# Fitting a nanobody to a Rap1a immunity protein domain

The surface this nanobody covers is mostly helical, with hydrophobic side chains lying among acidic and basic ones. It belongs to a Rap1a immunity protein domain-containing protein from Pseudomonadota. All structures and binding effects described here are computed predictions, not experimental results.

Target sequence: MLVAITLSSCSVANENFIHVPEGESQRMTAENRSMTTETLLTAYMNTNVEQRRLAEMYVIGVLDSTEGESWCGFKIASPDAIQEQVYIALKKGIKKSPKKRASIVITSHLTELLPCKDTQ

Starting nanobody: QGQLVESGGGLVQPGGSLRLSCADAGDTSSVFFYAWYRQAPGKERELVARIFFDDDIQYADFVKGRFTISRDNAKSTLYLQMNSLKPEDTAMYYCAREKGLFSPYIYWGQGTRVTVSA

Backbone model:
Amino acid sequence: MLVAITLSSCSVANENFIHVPEGESQRMTAENRSMTTETLLTAYMNTNVEQRRLAEMYVIGVLDSTEGESWCGFKIASPDAIQEQVYIALKKGIKKSPKKRASIVITSHLTELLPCKDTQ
Amino acid sequence: QGQLVESGGGLVQPGGSLRLSCADAGDTSSVFFYAWYRQAPGKERELVARIFFDDDIQYADFVKGRFTISRDNAKSTLYLQMNSLKPEDTAMYYCAREKGLFSPYIYWGQGTRVTVSA
Repeated sequence: MLVAITLSSCSVANENFIHVPEGESQRMTAENRSMTTETLLTAYMNTNVEQRRLAEMYVIGVLDSTEGESWCGFKIASPDAIQEQVYIALKKGIKKSPKKRASIVITSHLTELLPCKDTQ
Repeated sequence: QGQLVESGGGLVQPGGSLRLSCADAGDTSSVFFYAWYRQAPGKERELVARIFFDDDIQYADFVKGRFTISRDNAKSTLYLQMNSLKPEDTAMYYCAREKGLFSPYIYWGQGTRVTVSA
């Protein structure tokens, strides 16, 4: 009898946790197609080490895909300075718009601080 | 370097207090956060508290206001003030530092033992 199943138990896993898809299909879904600022910062500050490592890998991916295009800083700013600015960007972003896509918040902050010279 | 040396552990009665210290003899100009971890016999190592480069602080839920993390940048020293100690706080306490993004490894101290028993 399927009539008694009216609600998915999505709320059980909905704690601002980076969810790694498991099983045979790793397709994009409504739940995993973007990373919010609040989810990323929560994972980055999580006591769970695995959550923290997933957050760092996300950040590395954002930096790798945008440096040299949207912002330019790998040659002039130390790795530690960039990491600190990412953390600052997320803390500011969560106060303004916690549901905003984390990659946009990070990239916008870095573009303002470390613009590429050739775009000027 | 990254050499961290803890001190201040010992035997204390329930309800008592201890102050742990951790001296960082390495280069402190690039620390993202310092942290205290603990490991009880037969259990996995767990975060107790951490303090970020901007002095933002995070505590584990079990701390419940009993512990205070702090640092003295002039002395390159991290502290953990532990009050209202309980037998379940008995563990090896480790100082740690991490840079995260471009230095993924946690740098660990050797630990200091805290025993809380009547």

Numbering is sequential along each chain and follows no antibody scheme. Each trial mutates the reference, meaning the best binder so far. CDR1, CDR2 and CDR3 are its binding loops.

## CDR2 and the middle of CDR3

Problem 1. What follows from F to Y at position 53 in CDR2 and F to Y at position 102 in CDR3?

Solution. The variant is predicted to bind worse. In the reference, binder F53 rests against target E84, Y87 and I88, and binder F102 against target P79. The added hydroxyls may be costly to bury, but the variant cannot be placed reliably enough to tell.

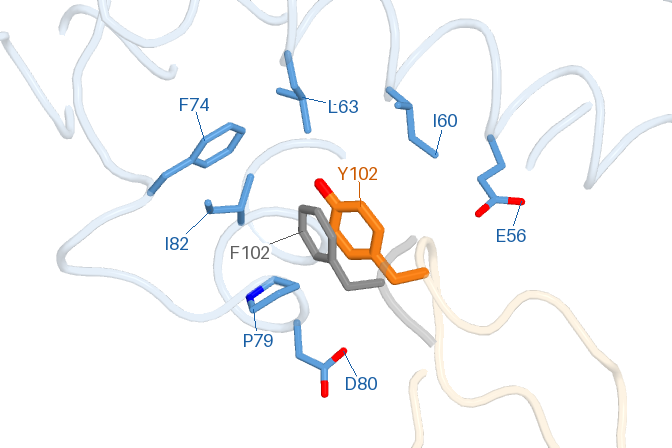
F to Y at position 102, with the old side chain gray, the new one orange, and target residues including F74 and P79 blue. The close-ups each come from a single predicted structure, whose polar contacts are dashed; the text goes by what most predictions agree on, which may be fewer bonds.

Problem 2. How does the binder fare with F to R at position 52 in CDR2 and K to L at position 99 in CDR3?

Solution. Predicted affinity is lower. Binder F52 lies against target M45 and Y87, while binder K99 only grazes target D80 and Q83. The new pose is uncertain, though putting a charge in place of a packed ring seems the likelier cost.

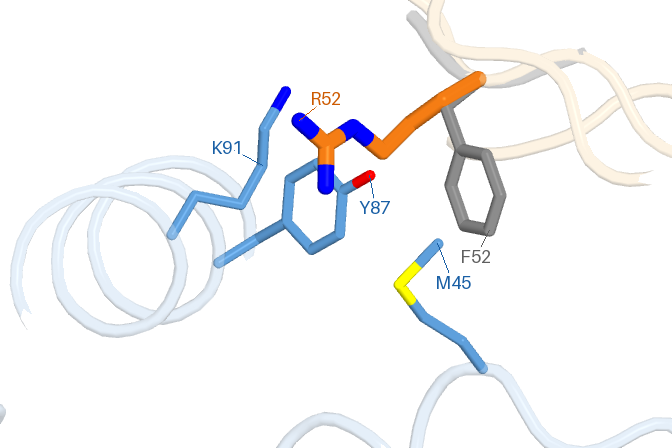
F to R at position 52, overlaid on the reference pose beside target M45, Y87 and K91.

Problem 3. Within CDR3, what about K to R at position 99 with P to A at position 104?

Solution. Predicted affinity is about the same, and the reference stays. Binder R99 still skims target D80, and binder A104 brushes target R53, as the proline does, plus E56. Such marginal contacts probably contribute little.

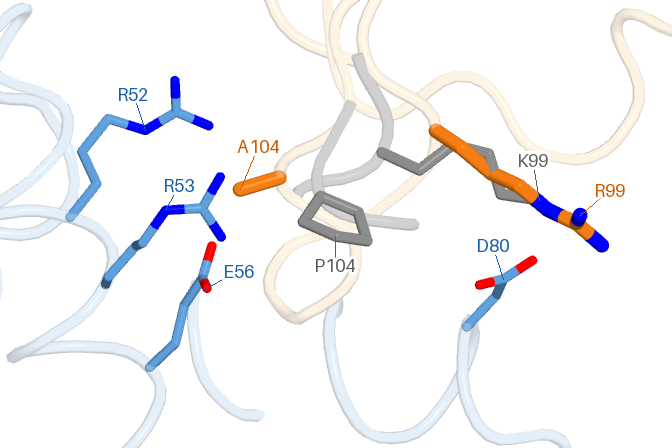
P to A at position 104 and K to R at position 99, overlaid on the new pose near target R53, E56 and D80.

Problem 4. What does G to Y at position 100 in CDR3 do?

Solution. It is computed to be neutral and is not kept. The glycine lightly touches target Q83, whereas the tyrosine leans on target D80. An added contact need not bring a gain.

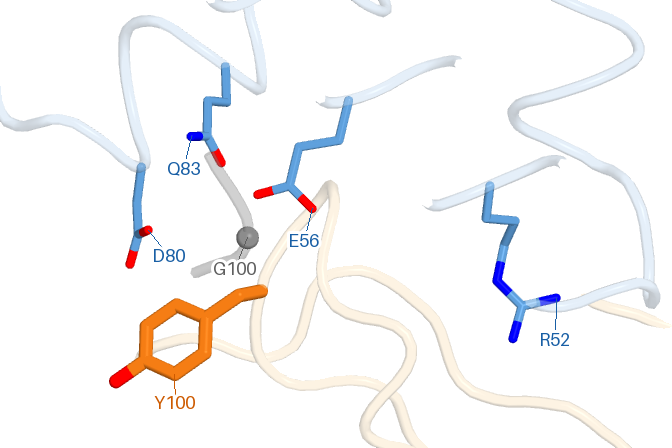
G to Y at position 100, with target R52, E56, D80 and Q83.

Problem 5. What comes of D to E at position 54 in CDR2 plus F to V at position 102?

Solution. The pair is expected to hurt. Binder D54 forms a salt bridge with target K91, and binder F102 meets target P79. No dependable pose emerges for the variant, so either the longer acid or the smaller hydrophobe could be responsible.

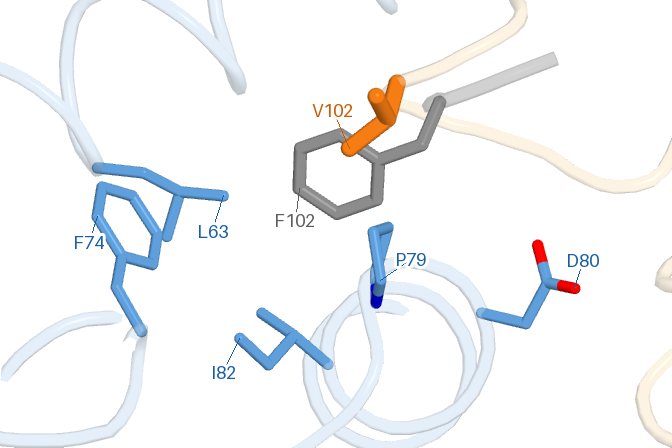
F to V at position 102, near target L63, F74, P79 and I82.

## Charged and aromatic contacts across the loops

Problem 6. Does E to D at position 98, early in CDR3, matter?

Solution. The variant is predicted to bind better and becomes the reference. Binder E98 pairs with target R52 and R53 but sits close to the target's acidic E56. The shorter aspartate keeps only the R52 bridge and is clear of E56 in this model, so reduced repulsion may explain the gain.

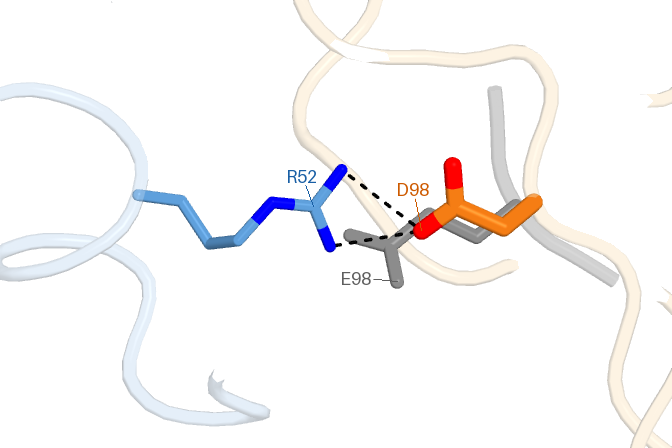
E to D at position 98, overlaid on the new pose beside target R52.

Problem 7. What is the effect of R to Y at position 50 in CDR2 with D to F at position 98?

Solution. Predicted affinity is far lower. Binder R50 lies against target M45 and hydrogen-bonds to its backbone, while binder D98 pairs with target R52. The variant has no trustworthy pose. Phenylalanine cannot form a salt bridge, but either mutation may contribute.

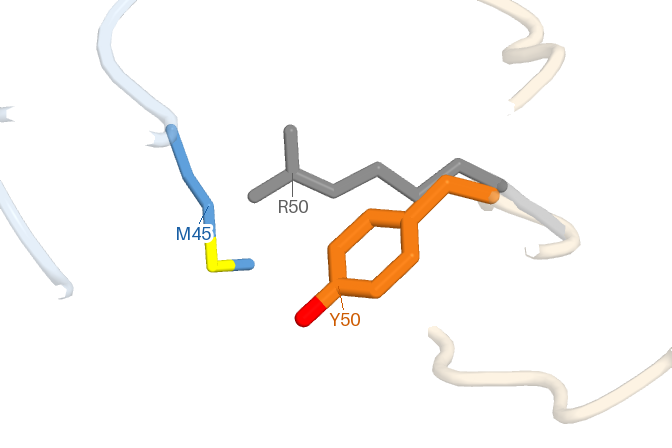
R to Y at position 50, overlaid on the reference pose beside target M45.

Problem 8. How do F to H at position 53 and L to E at position 101 in CDR3 play out?

Solution. They are computed to be strongly unfavorable. Binder L101 nestles among target Y44, A55, E56 and V59, with its backbone hydrogen-bonded to target Q83. A glutamate there would plausibly bury a charge beside another acid, although the pose is unresolved and the histidine may also cost packing.

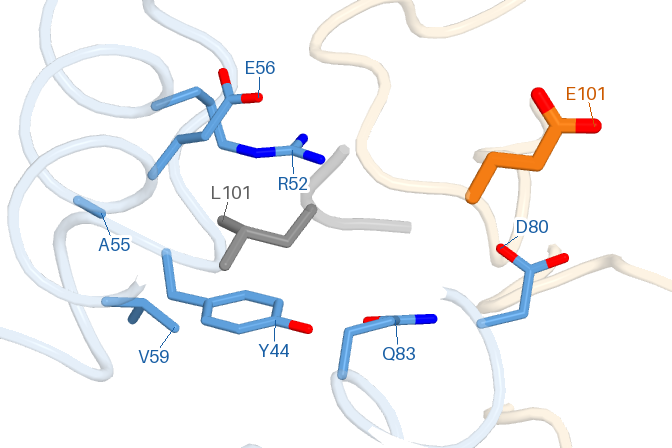
L to E at position 101, overlaid on the reference pose among target Y44, A55, E56 and V59.

Problem 9. What happens with F to Y at position 32 in CDR1 and Y to P at position 105 in CDR3?

Solution. This design is predicted to bind far worse. Binder F32 sits against target Y44, Q83 and Y87, and binder Y105 touches target V49 and hydrogen-bonds to R53. With no reliable new pose, a crowded hydroxyl and a proline-distorted loop are both only possibilities.

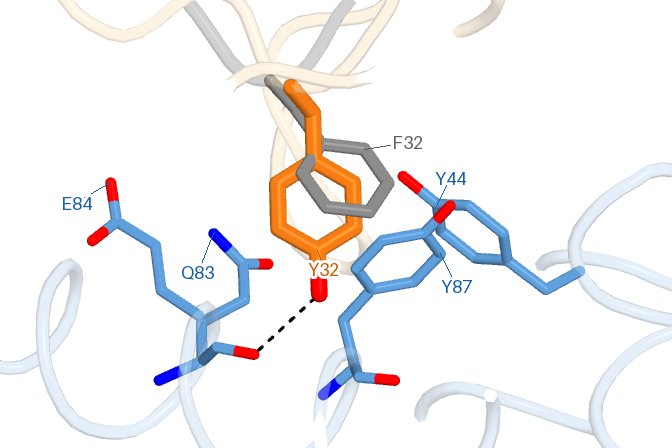
F to Y at position 32, with target Y44, Q83, E84 and Y87.

Problem 10. What does F to K at position 53 do alone?

Solution. It is expected to hurt greatly. The ring that covers target E84, Y87 and I88 is gone, and the binder's placement becomes uncertain. Although E84 offers an opposite charge, this spot appears to prefer a nonpolar side chain.

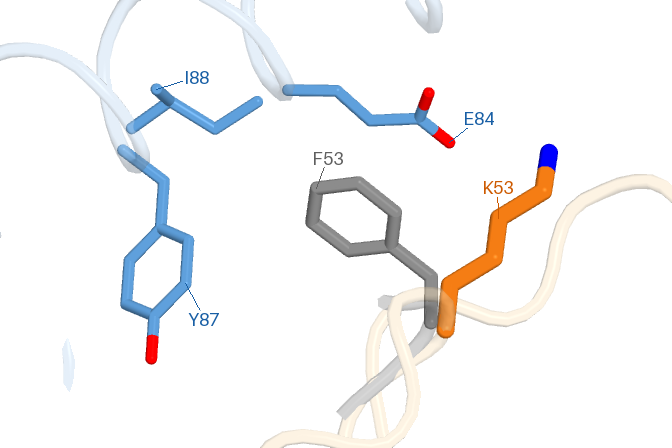
F to K at position 53, overlaid on the reference pose by target E84, Y87 and I88.

Problem 11. Where do D to F at position 54 and P to D at position 104 lead?

Solution. Predicted affinity is lower. Binder position 54 trades its salt bridge with target K91 for packing against I88. Position 104 loses its faint contact with target R52 and E56, and binder F102 leaves target Q83. The new packing probably fails to repay these losses.

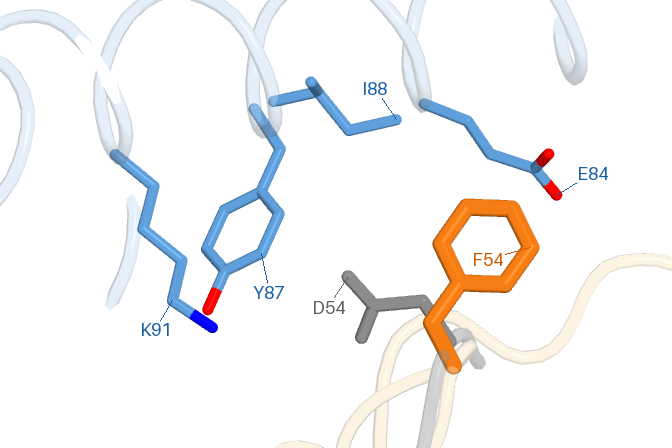
D to F at position 54, near target I88 and K91.

Problem 12. What results from F to I at position 53 with I to E at position 106, late in CDR3?

Solution. The pair is computed to be favorable, and both mutations enter the reference. Binder I53 keeps the ring's contact with target Y87, though not with E84 or I88. Position 106 exchanges packing against target T47 for a salt bridge with target R52. Among other shifts, binder D98 gains a bridge to target R53, while binder F102 leaves target E56 and I60. Better charge pairing is a plausible cause, but neither mutation is tested alone.

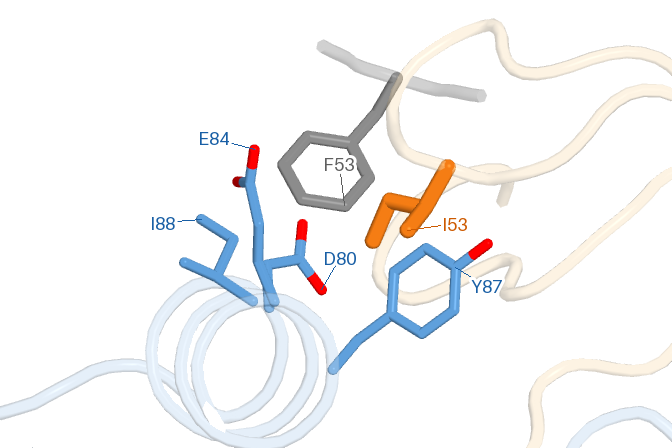
F to I at position 53, with target D80, E84, Y87 and I88.

## The CDR3 tip, its flanks and the neighboring loops

Problem 13. How does the binder respond to F to W at position 102 and Y to E at position 105?

Solution. Predicted affinity is higher, and both are carried forward. Where binder F102 meets only target P79, W102 also reaches L63, F74 and I82 and hydrogen-bonds to the P79 backbone. Position 105 just grazes target R53 before and after. The contacts suggest that the larger ring fills a hydrophobic patch, though its share is not isolated.

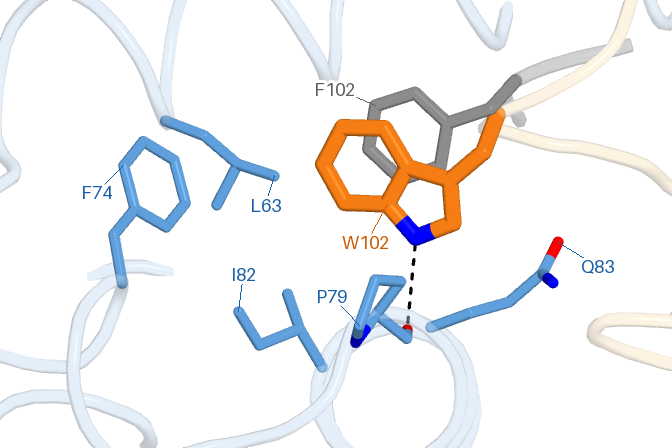
F to W at position 102, overlaid on the new pose among target L63, F74, P79 and I82.

Problem 14. And the same exchange in CDR2, F to W at position 52?

Solution. The variant is predicted to bind far worse. Both rings lie against target M45 and Y87, so the contacts do not explain the drop. The site may simply tolerate extra bulk poorly.

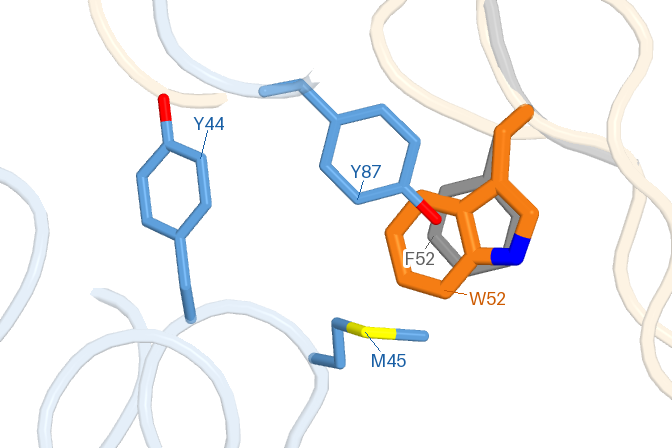
F to W at position 52, overlaid on the new pose beside target Y44, M45 and Y87.

Problem 15. What follows from Y to M at position 34 in CDR1?

Solution. Predicted binding is essentially unchanged, so the reference stands. Neither side chain touches the target consistently. Elsewhere, binder L101 swaps target I60 for Y44, and the backbone of binder P104 gains a hydrogen bond to target R53.

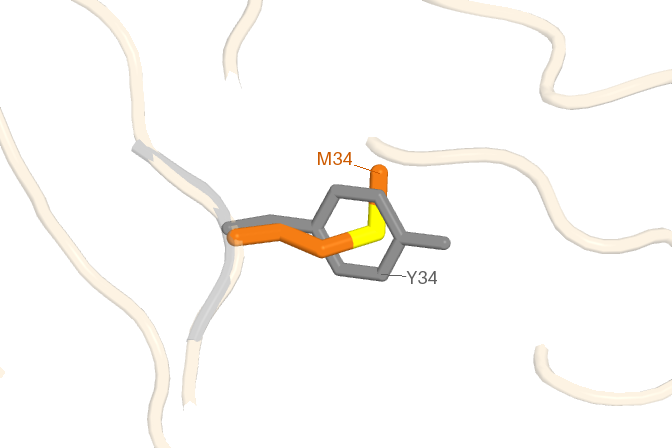
Y to M at position 34, with no target residue near enough to draw.

Problem 16. What about G to S at position 100, L to V at position 101 and E to D at position 106?

Solution. Together they are expected to hurt badly. The pose shifts, and binder S100 hydrogen-bonds to target D80, where glycine makes only glancing contacts. Binder V101 touches target Y44, E56 and Q83 but lacks leucine's reach to V59 and I60 and its backbone bond to Q83. Binder D106 loses target V49 and the R52 salt bridge. Side-chain length may matter at both shortened positions.

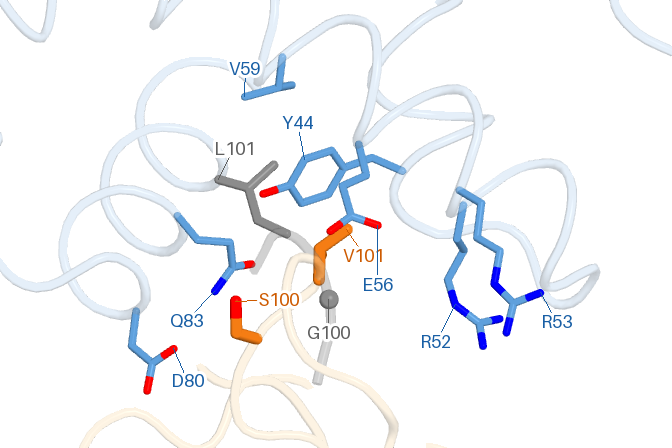
L to V at position 101 and G to S at position 100, near target Y44, V59, D80 and Q83.

Problem 17. How do Y to R at position 59 in CDR2 and E to P at position 106 fare?

Solution. Predicted affinity is much lower. Binder position 59 makes no lasting target contact either way, while P106 gives up the glutamate's hold on target V49 and R52. The binder moves, and its F32 leaves target Q83. The lost salt bridge is again a suspect, as is proline's rigid backbone.

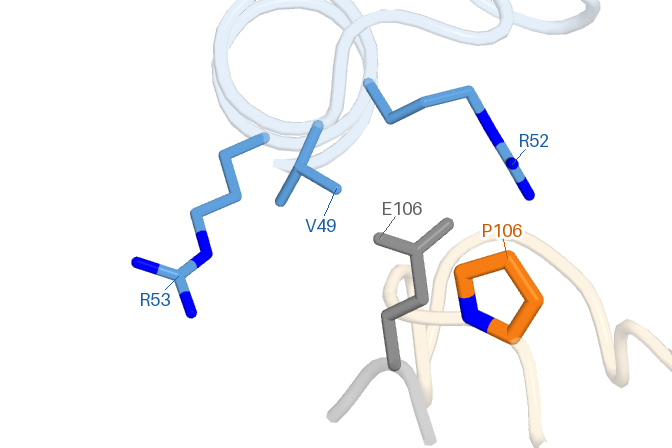
E to P at position 106, with target V49, R52 and R53.

Problem 18. What comes of V to T at position 31 in CDR1, Y to M at position 34 and K to G at position 99?

Solution. The combination is expected to help and becomes the reference. Binder T31 newly brushes target D80, M34 still makes no steady contact, and G99 retains the backbone hydrogen bond to target Q83. Binder L101 trades target I60 for Y44, and binder W102 loses target I82. These contacts do not account for the gain. Since M34 alone is computed to be neutral, the other mutations or their combination with it probably matter.

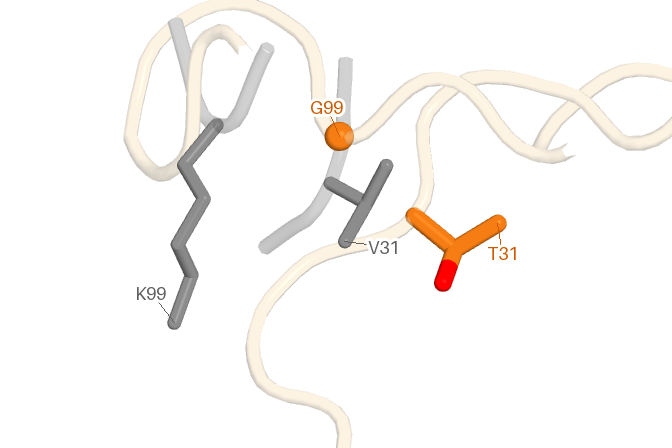
K to G at position 99 and V to T at position 31, with no target residue near enough to draw.

## The whole interface

The trial 18 design is the best overall and is predicted to bind far better than the start, with a confidently modelled interface. It carries T31, M34, I53, D98, G99, W102, E105 and E106.

Final nanobody: QGQLVESGGGLVQPGGSLRLSCADAGDTSSTFFMAWYRQAPGKERELVARIFIDDDIQYADFVKGRFTISRDNAKSTLYLQMNSLKPEDTAMYYCARDGGLWSPEEYWGQGTRVTVSA

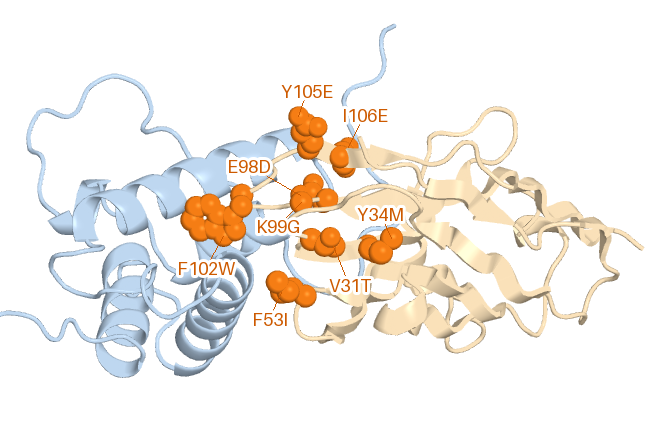
The final complex, with the target pale blue, the binder pale orange and side chains that differ from the start as orange spheres.

The predictions favor a nonpolar center with closely matched sizes. Binder F32 and F52 cover target Y44, M45 and Y87, with a hydrophobe such as isoleucine beside them at position 53. Binder L101 reaches target V59, and W102 spreads over target L63, F74 and P79. The binder's backbone at positions 99 and 101 hydrogen-bonds to target Q83.

Around that center, they favor acids facing the target's basic residues: binder D54 and D56 at target K91, D98 at target R52 and R53, and E106 at target R52. The shorter acid is preferred at 98, although it too ends up near target E56, while the longer one appears to suit 106.

They argue most clearly against lysine at binder position 53 and tryptophan at 52. Combined mutations also suggest avoiding charge at 52 or 101, smaller side chains at 101 or 102, and removal of the acids at 54, 98 and 106.